# Substitutions in an antibody Fv directed at a molybdopterin synthase sulfur carrier subunit

The target was the molybdopterin synthase sulfur carrier subunit from Planctomycetota.

Target (residues written without a prefix): MTVLLFARARDLLGIDRLEIDEAATVGDLRRRLTQLYPKLAGLAAVSAFAVNNEFASDTTPIPANAEVALLPPVSGG

Starting Fv (heavy chain H: and light chain L:, each numbered sequentially): VH: DVQLQESGPSLVKPSQTLSLTCSVTGDSITNDGWSWIRKFPGNRLEYMGFVMDDRLALYNPSLKSRISITRDTSKNQYYLDLNSVTTEDTATYYCANYYLAYWGQGTLVTVSA VL: DIVLTQSPATLSVTPGNSVSLSCRASQSVGNRLHWYQQKSHESPRLLIKYASTRESGIPSRFSGSGSGTDFTLSINSVETEDFGMYFCQQGVNGRVTFGGGTKLEIK

All structures and binding changes were computational predictions, not laboratory measurements.

## Trial 1

H:Arg55Tyr + H:Tyr99Arg was applied to the first template, the starting Fv. H:Arg55 in CDR-H2 formed a salt bridge with Glu67 and a backbone hydrogen bond with Asn53, but lay near the like-charged Arg17. H:Tyr99 in CDR-H3 rested against Ala7 and Arg8 and hydrogen-bonded to the backbones of Arg8, Gly76 and Gly77.

The modelled complex seemed about as tightly bound, and the template was retained. H:Tyr55 met Leu4, and H:Arg99 met Gly77. Relief of charge repulsion may have offset the lost bonds.

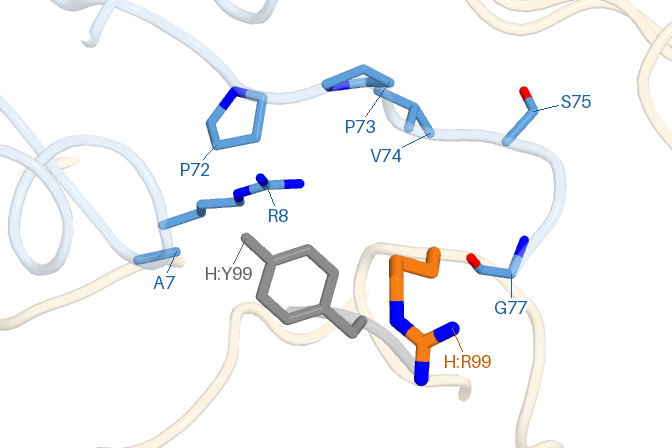
H:Tyr99Arg (old side chain gray, new orange) is shown with target residues (blue) including Ala7, Arg8 and Gly77. Here and below, any dashes link polar atoms that lie close in one sampled model; the discussion ignores those that don't recur across predictions.

## Trial 2

The next combination was H:Leu58Trp + H:Tyr59Glu + H:Tyr98Lys. H:Leu58 lay against Ala50, Asn53, Glu54, Phe55 and Leu71, while H:Tyr59 only grazed Phe55. H:Tyr98 contacted Pro72 and Val74 and hydrogen-bonded to the Pro72 backbone.

The variant was predicted to be a far weaker binder than the template. It could not be placed reliably on the target. Crowding by tryptophan or loss of the tyrosine's contacts were plausible causes, but neither was isolated.

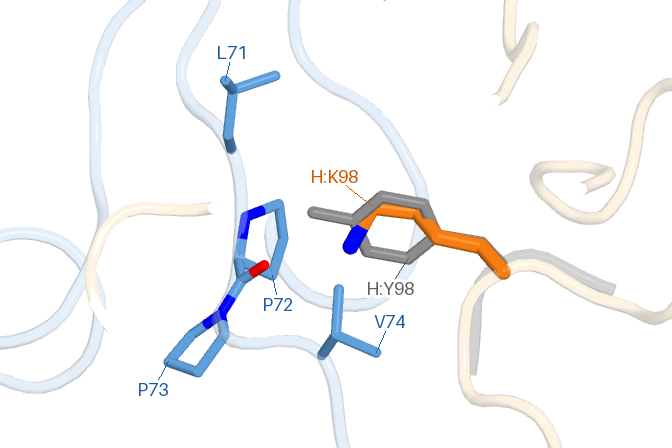
H:Tyr98Lys, laid onto the template's pose, is shown with Leu71 through Val74.

## Trial 3

H:Leu56Thr replaced a CDR-H2 side chain that touched Phe6 and Asn53.

In its presence, predicted binding was greatly enhanced, and the variant became the template. H:Thr56 lay against Leu4. Elsewhere, H:Phe50 reached Phe6, H:Met52 reached Ala69 and H:Asn31 hydrogen-bonded to Arg10, although L:Arg32 left Val46. The benefit may have come from the loop settling differently against the target's strands, more than from threonine's own contact.

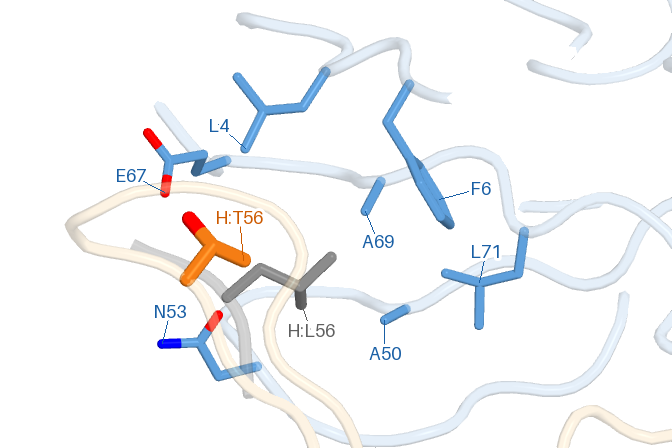
H:Leu56Thr is shown with nearby residues including Leu4, Phe6, Asn53 and Ala69.

## Trial 4

L:Asn93Asp was examined in CDR-L3, where the asparagine only brushed Ala48 and Phe55.

Predicted binding was essentially unaffected, and the template stood. Aspartate, nearly identical in shape, made the same glancing contacts, and its charge apparently found no partner.

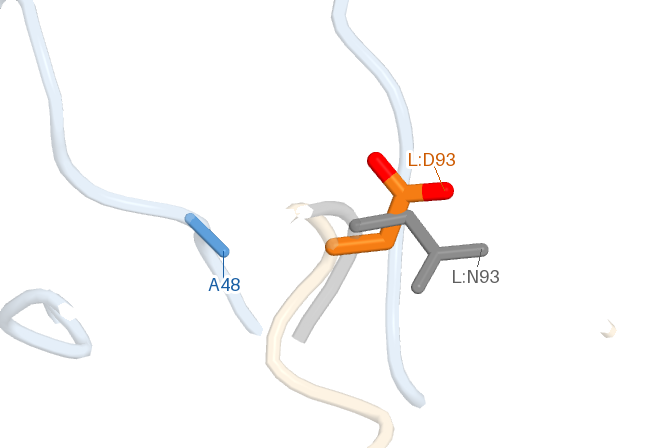
L:Asn93Asp is shown with Ala48.

## Trial 5

H:Tyr99Ile removed a residue that contacted Ala7, Arg8, Pro72 and Gly76 and hydrogen-bonded to the Arg8 and Gly76 backbones.

Predicted binding trailed that of the template. Isoleucine kept the main-chain bond to Gly76 and touched Gly77, and L:Gln89 gained a bond to the Val74 backbone, but the contacts with Ala7, Arg8 and Pro72 disappeared. A branched, wholly nonpolar side chain may have been poorly suited beside the exposed backbone of the target's tail.

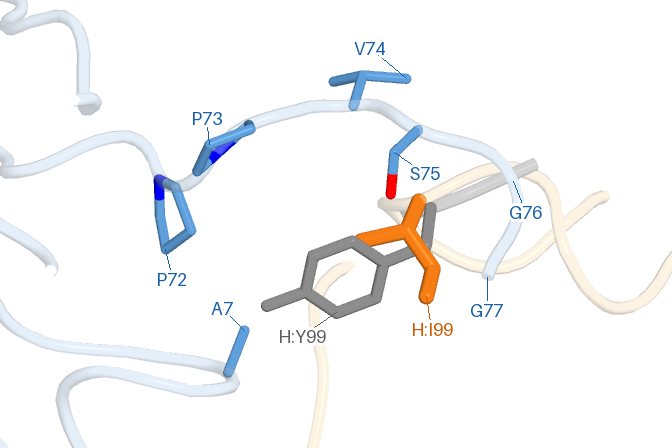
H:Tyr99Ile is shown with Ala7 and Pro72 through Gly77.

## Trial 6

H:Met52Ile + L:Arg95Lys altered both chains. H:Met52 in CDR-H2 touched Phe6 and Ala69, and L:Arg95 in CDR-L3 rested on Phe55.

The predicted interaction was reinforced, and this variant became the template. H:Ile52 contacted Leu4 and Phe6, while L:Lys95 stayed on Phe55. H:Phe50 moved from Phe6 to Phe55, and backbone hydrogen bonds linked H:Arg55 to Asn53 and L:Gln89 to Val74. The less flexible isoleucine may have fitted the hydrophobic patch better, but its share could not be separated from lysine's.

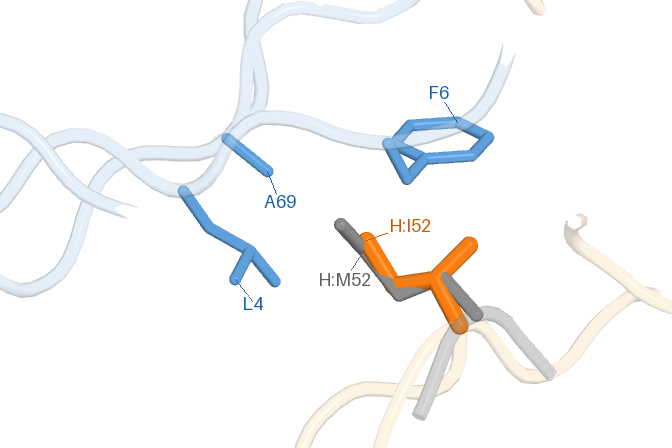
H:Met52Ile is shown with Leu4, Phe6 and Ala69.

## Trial 7

H:Thr56Leu + H:Ala57Ser + H:Tyr99Asp followed. H:Thr56 touched Leu4, and H:Ala57 grazed Asn53. H:Tyr99 contacted Ala7, Arg8, Pro72 and Gly77, with hydrogen bonds to the Arg8, Gly76 and Gly77 backbones.

The modelled complex seemed about as tightly bound, so the template remained. H:Leu56 touched Leu4 and Glu67, H:Ser57 made a backbone hydrogen bond with Asn53, and H:Asp99 kept only the main-chain bonds to the glycines. H:Asp53 approached the like-charged Glu67. Reversing the substitution of trial 3 thus carried no net penalty here, perhaps because its neighbors had changed or gains and losses cancelled.

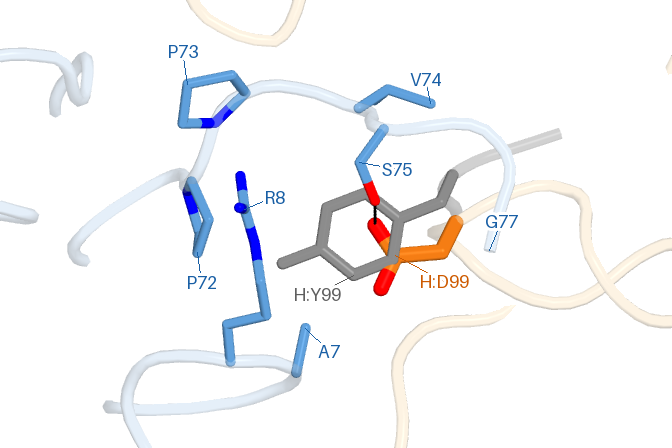
H:Tyr99Asp is shown with residues including Ala7, Arg8, Pro72 and Gly77.

## Trial 8

In H:Asp53Gly + H:Leu58Pro + L:Lys95Ala, each side chain became smaller. H:Asp53 had formed a salt bridge with Arg17, H:Leu58 had covered Ala50, Asn53 through Phe55 and Leu71, and L:Lys95 had rested on Phe55.

The variant was a far weaker predicted binder than the template. The salt bridge vanished, proline retained only Phe55, and alanine scarcely reached that ring. The hydrogen bonds of H:Arg55 to Asn53 and L:Gln89 to Val74 were also lost. New contacts by H:Arg55 and H:Tyr99 apparently could not compensate for the thinner packing around Phe55.

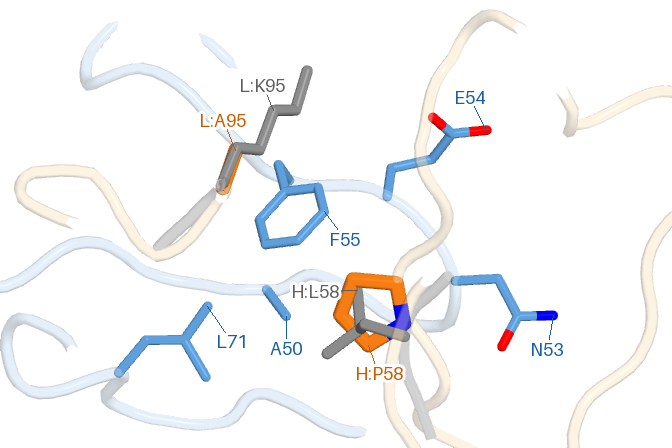
H:Leu58Pro and L:Lys95Ala are shown with Ala50, Asn53, Glu54, Phe55 and Leu71.

## Trial 9

H:Phe50Lys + H:Tyr98Val + L:Arg32Tyr was tested. H:Phe50 contacted Phe55 and Leu71. H:Tyr98 touched Phe6, Pro72 and Val74 and bonded to the Pro72 backbone, while L:Arg32 in CDR-L1 touched Val46 and bonded to its backbone.

Predicted binding appeared greatly diminished, and no dependable orientation emerged. Placing a charge against hydrophobic residues and removing the tyrosine's ring and hydroxyl were both likely liabilities, though their effects were not separated.

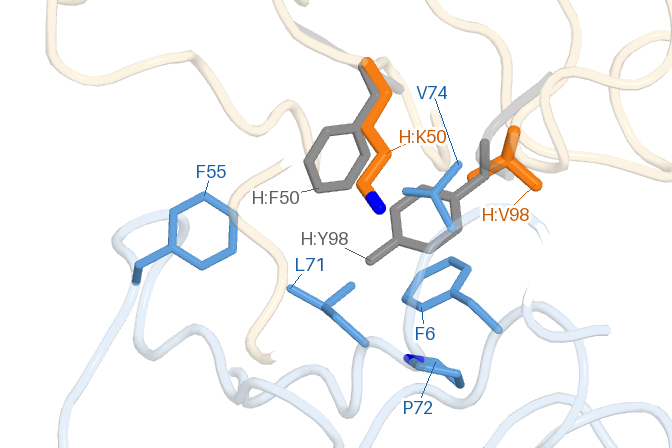
H:Tyr98Val and H:Phe50Lys are shown with Phe6, Phe55, Leu71, Pro72 and Val74.

## Trial 10

Next came H:Gly33Tyr + H:Phe50Met + L:His34Leu. H:Gly33 in CDR-H1 skimmed Phe6, and H:Phe50 contacted Phe55 and Leu71. L:His34 in CDR-L1 touched Ser75 and hydrogen-bonded to the Val74 backbone.

Predicted binding was sharply diminished. The Fv shifted on the target: H:Tyr33 met Val74, H:Met50 kept only Phe55, and L:Leu34 made no lasting contact. H:Thr56 reached Phe6, but H:Asn31 and H:Arg55 lost their polar links. The added ring may have displaced the target, and leucine's side chain could not replace histidine's hydrogen bond.

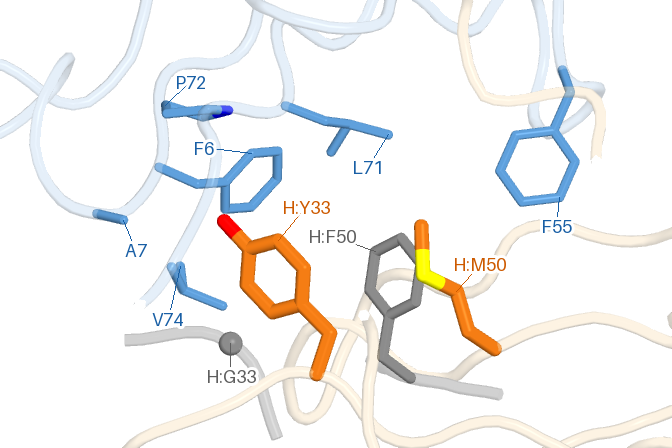
H:Phe50Met and H:Gly33Tyr are shown with residues including Phe6, Phe55, Leu71 and Val74.

## Trial 11

H:Thr56Tyr + H:Ala57Ser + H:Tyr99Arg revisited the positions of trial 7. As before, H:Thr56 touched Leu4, H:Ala57 grazed Asn53, and H:Tyr99 spanned Ala7, Arg8, Pro72 and the terminal glycines.

Predicted binding surpassed that of the template, and all three substitutions were carried forward. H:Tyr56 covered Leu4, Phe6 and Ala69, H:Ser57 made a backbone hydrogen bond with Asn53, and H:Arg99 lay against Val74 and Gly77. H:Ile52 reached Pro72, and H:Asp53 gained Phe6 and a salt bridge with Arg10, while H:Asn31 and H:Arg55 lost their polar links. Because trial 7 also contained the serine, the difference pointed to positions 56 and 99, plausibly through broader coverage of the hydrophobic patch.

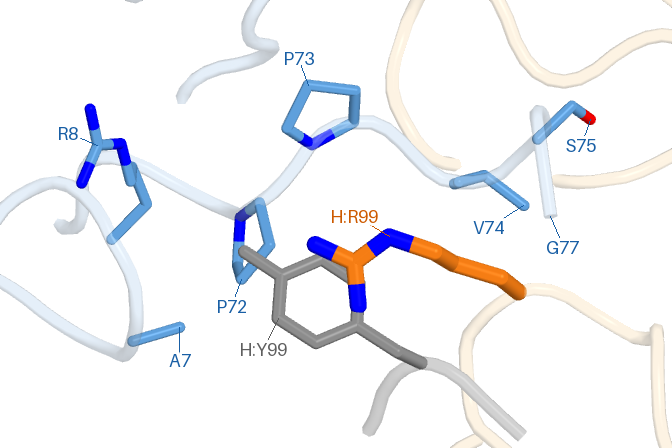
H:Tyr99Arg is shown with residues including Ala7, Arg8, Val74 and Gly77.

## Trial 12

L:Asn93His replaced an asparagine that now rested against the target's Ser57.

The predicted interaction was severely undermined. Histidine only skimmed Ala56, Ser57 and Asp58, and the salt bridge between framework residue H:Lys64 and Glu54 was lost. Since aspartate had been tolerated in an earlier template, the larger ring may have fitted poorly, although the contacts did not fully explain so large an effect.

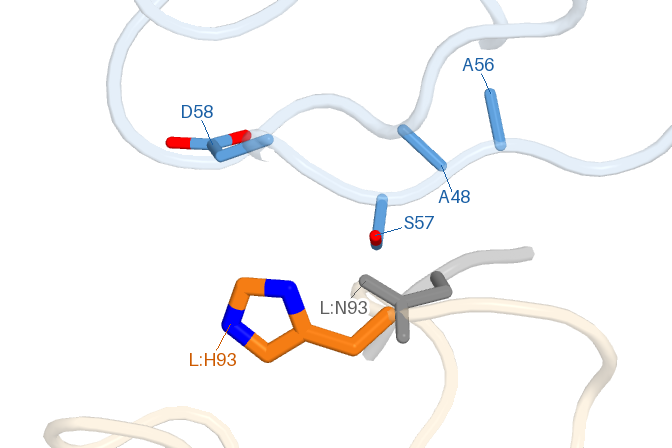
L:Asn93His is shown with Ala48, Ala56, Ser57 and Asp58.

## Trial 13

H:Leu58Tyr + L:Lys49Asn changed the leucine lying against Ala50 and Asn53 through Phe55, together with a framework lysine touching Gly76.

The modelled complex seemed much more loosely bound, and its arrangement was uncertain. As in trial 2, an aromatic ring may have been too large for the leucine's site, although the light-chain substitution could also have contributed.

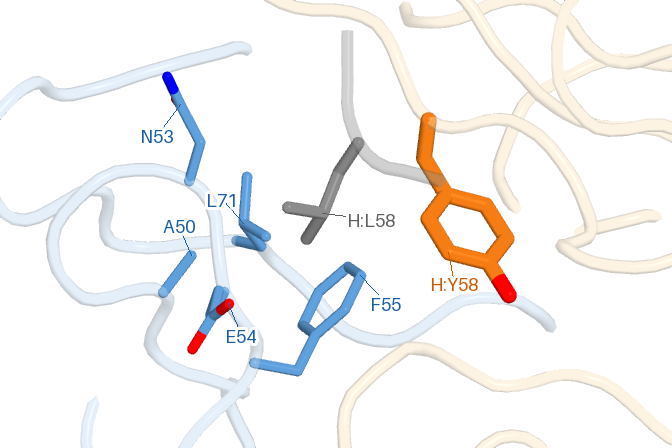
H:Leu58Tyr is shown with Ala50, Asn53, Glu54, Phe55 and Leu71.

## Trial 14

H:Leu58Asp + H:Leu100Thr + H:Ala101Leu paired the same CDR-H2 position with changes in CDR-H3, where H:Leu100 grazed Val74 and H:Ala101 touched Gly77.

The variant was predicted to be a far weaker binder, with no trustworthy placement on the target. Aspartate would have brought a negative charge near Glu54 while removing nonpolar contact with Phe55. Crowding of the tail by H:Leu101 was another possible cause.

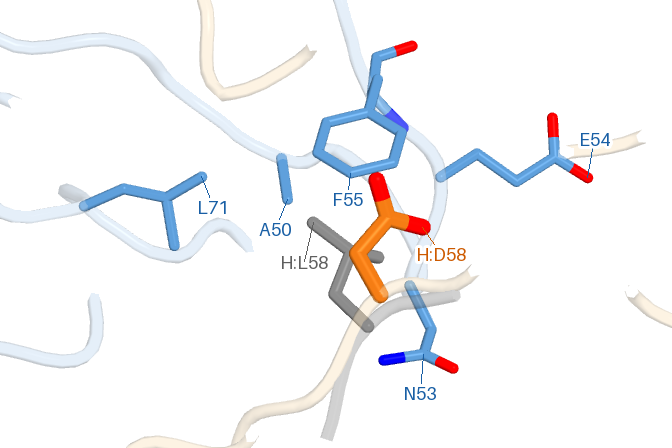
H:Leu58Asp, laid onto the template's pose, is shown with Ala50, Asn53, Glu54, Phe55 and Leu71.

## Trial 15

H:Tyr59Trp + L:Gly91Asp enlarged residues with marginal contacts, H:Tyr59 at Phe55 and L:Gly91 of CDR-L3 at Val74.

Predicted binding appeared diminished. Tryptophan still hardly reached Phe55, whereas L:Asp91 touched Val74 and bonded to its backbone, and H:Tyr56 gained a hydrogen bond to Asn53. These additions did not explain the decline, though stripping water from a carboxylate beside valine may have been costly.

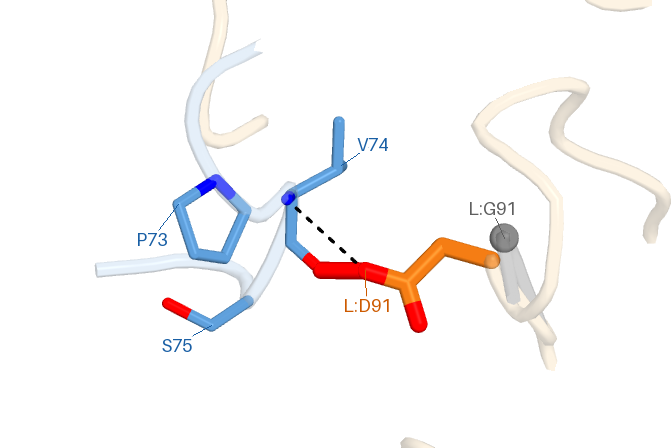
L:Gly91Asp is shown with Pro73, Val74 and Ser75.

## Trial 16

H:Asp53Ser + H:Tyr56Leu + L:Lys95Leu was examined. H:Asp53 touched Phe6 and paired with Arg10, H:Tyr56 covered Leu4, Phe6 and Ala69, and L:Lys95 rested on Phe55.

Predicted binding was reduced. L:Leu95 kept Phe55, but H:Ser53 only grazed Leu4 and Glu67, and H:Leu56 met Ala50 and Glu67 instead. H:Ile52 left Pro72, and L:Asn93 left Ser57. New hydrogen bonds from H:Asn31 to Arg10 apparently did not offset the lost salt bridge and reduced coverage of Phe6.

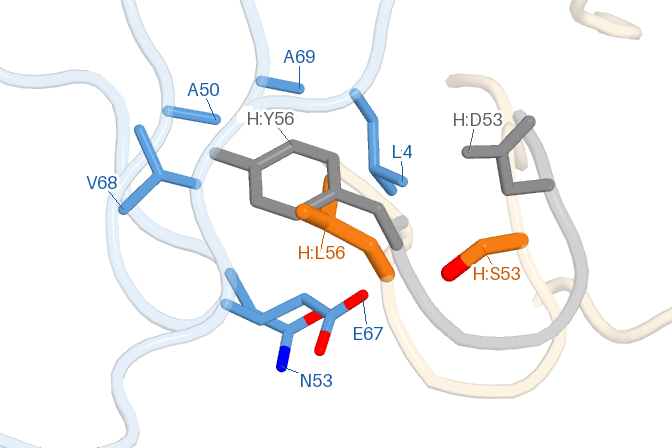
H:Tyr56Leu and H:Asp53Ser, with the template laid onto the new pose, are shown with residues including Leu4, Ala50, Glu67 and Ala69.

## Trial 17

H:Ile52Val removed a single carbon from a side chain touching Phe6 and Pro72.

Predicted binding fell far behind that of the template. Valine kept Phe6 but lost Pro72. Although H:Phe50 gained Phe6, H:Asp53 and H:Tyr56 lost it, and L:Asn93 left Ser57. The extra reach of isoleucine probably helped to seat the surrounding loop.

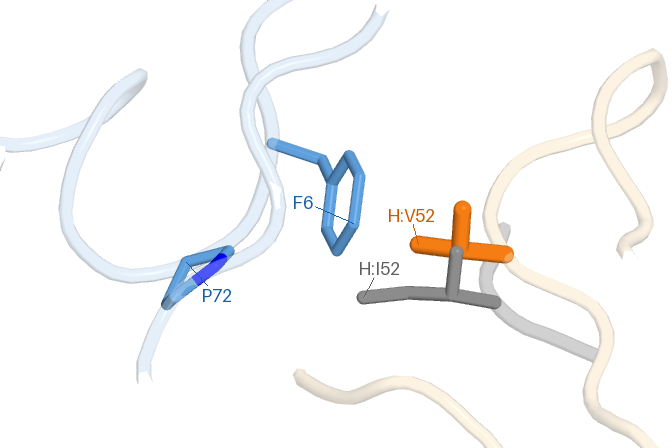
H:Ile52Val is shown with Phe6 and Pro72.

## The resulting design

The best design overall came from trial 11 and carried H:Met52Ile + H:Leu56Tyr + H:Ala57Ser + H:Tyr99Arg + L:Arg95Lys. Its interface was modelled with confidence, and its predicted binding far exceeded that of the starting Fv.

Final sequence: VH: DVQLQESGPSLVKPSQTLSLTCSVTGDSITNDGWSWIRKFPGNRLEYMGFVIDDRYSLYNPSLKSRISITRDTSKNQYYLDLNSVTTEDTATYYCANYRLAYWGQGTLVTVSA VL: DIVLTQSPATLSVTPGNSVSLSCRASQSVGNRLHWYQQKSHESPRLLIKYASTRESGIPSRFSGSGSGTDFTLSINSVETEDFGMYFCQQGVNGKVTFGGGTKLEIK

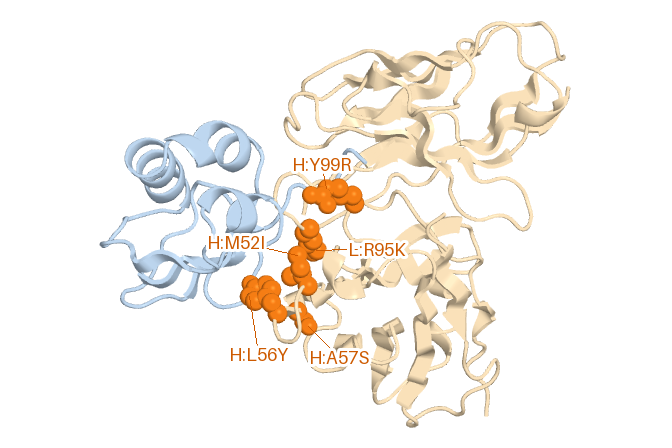
The final complex is shown with the target in pale blue, the Fv in pale orange and the side chains that differ from the start as orange spheres.

The predictions favored close hydrophobic coverage by CDR-H2. Isoleucine at H:52 bridged Phe6 and Pro72, and tyrosine at H:56 covered Leu4, Phe6 and Ala69, although threonine had also served well there. H:Phe50 met Leu71, while H:Leu58 and L:Lys95 lay against Phe55. Every variant replacing H:Phe50, H:Leu58 or H:Tyr98 fared far worse, though always alongside other substitutions.

Around this core, the models favored polar partners: H:Asp53 for Arg10, H:Lys64 for Glu54 and L:Arg32 for the Val46 backbone. The target's tail, Pro72 through Gly77, was held by aromatic and hydrogen-bonding side chains, notably H:Tyr98, H:Arg99, L:His34, L:Tyr50 and L:Gln89.

The clearest substitutions to avoid, each predicted to weaken binding on its own, were valine at H:52, isoleucine at H:99 and histidine at L:93. With less certainty, the predictions also disfavored rings or a negative charge at H:58, charged side chains against hydrophobic surface, and added bulk at H:Gly33 or L:Gly91.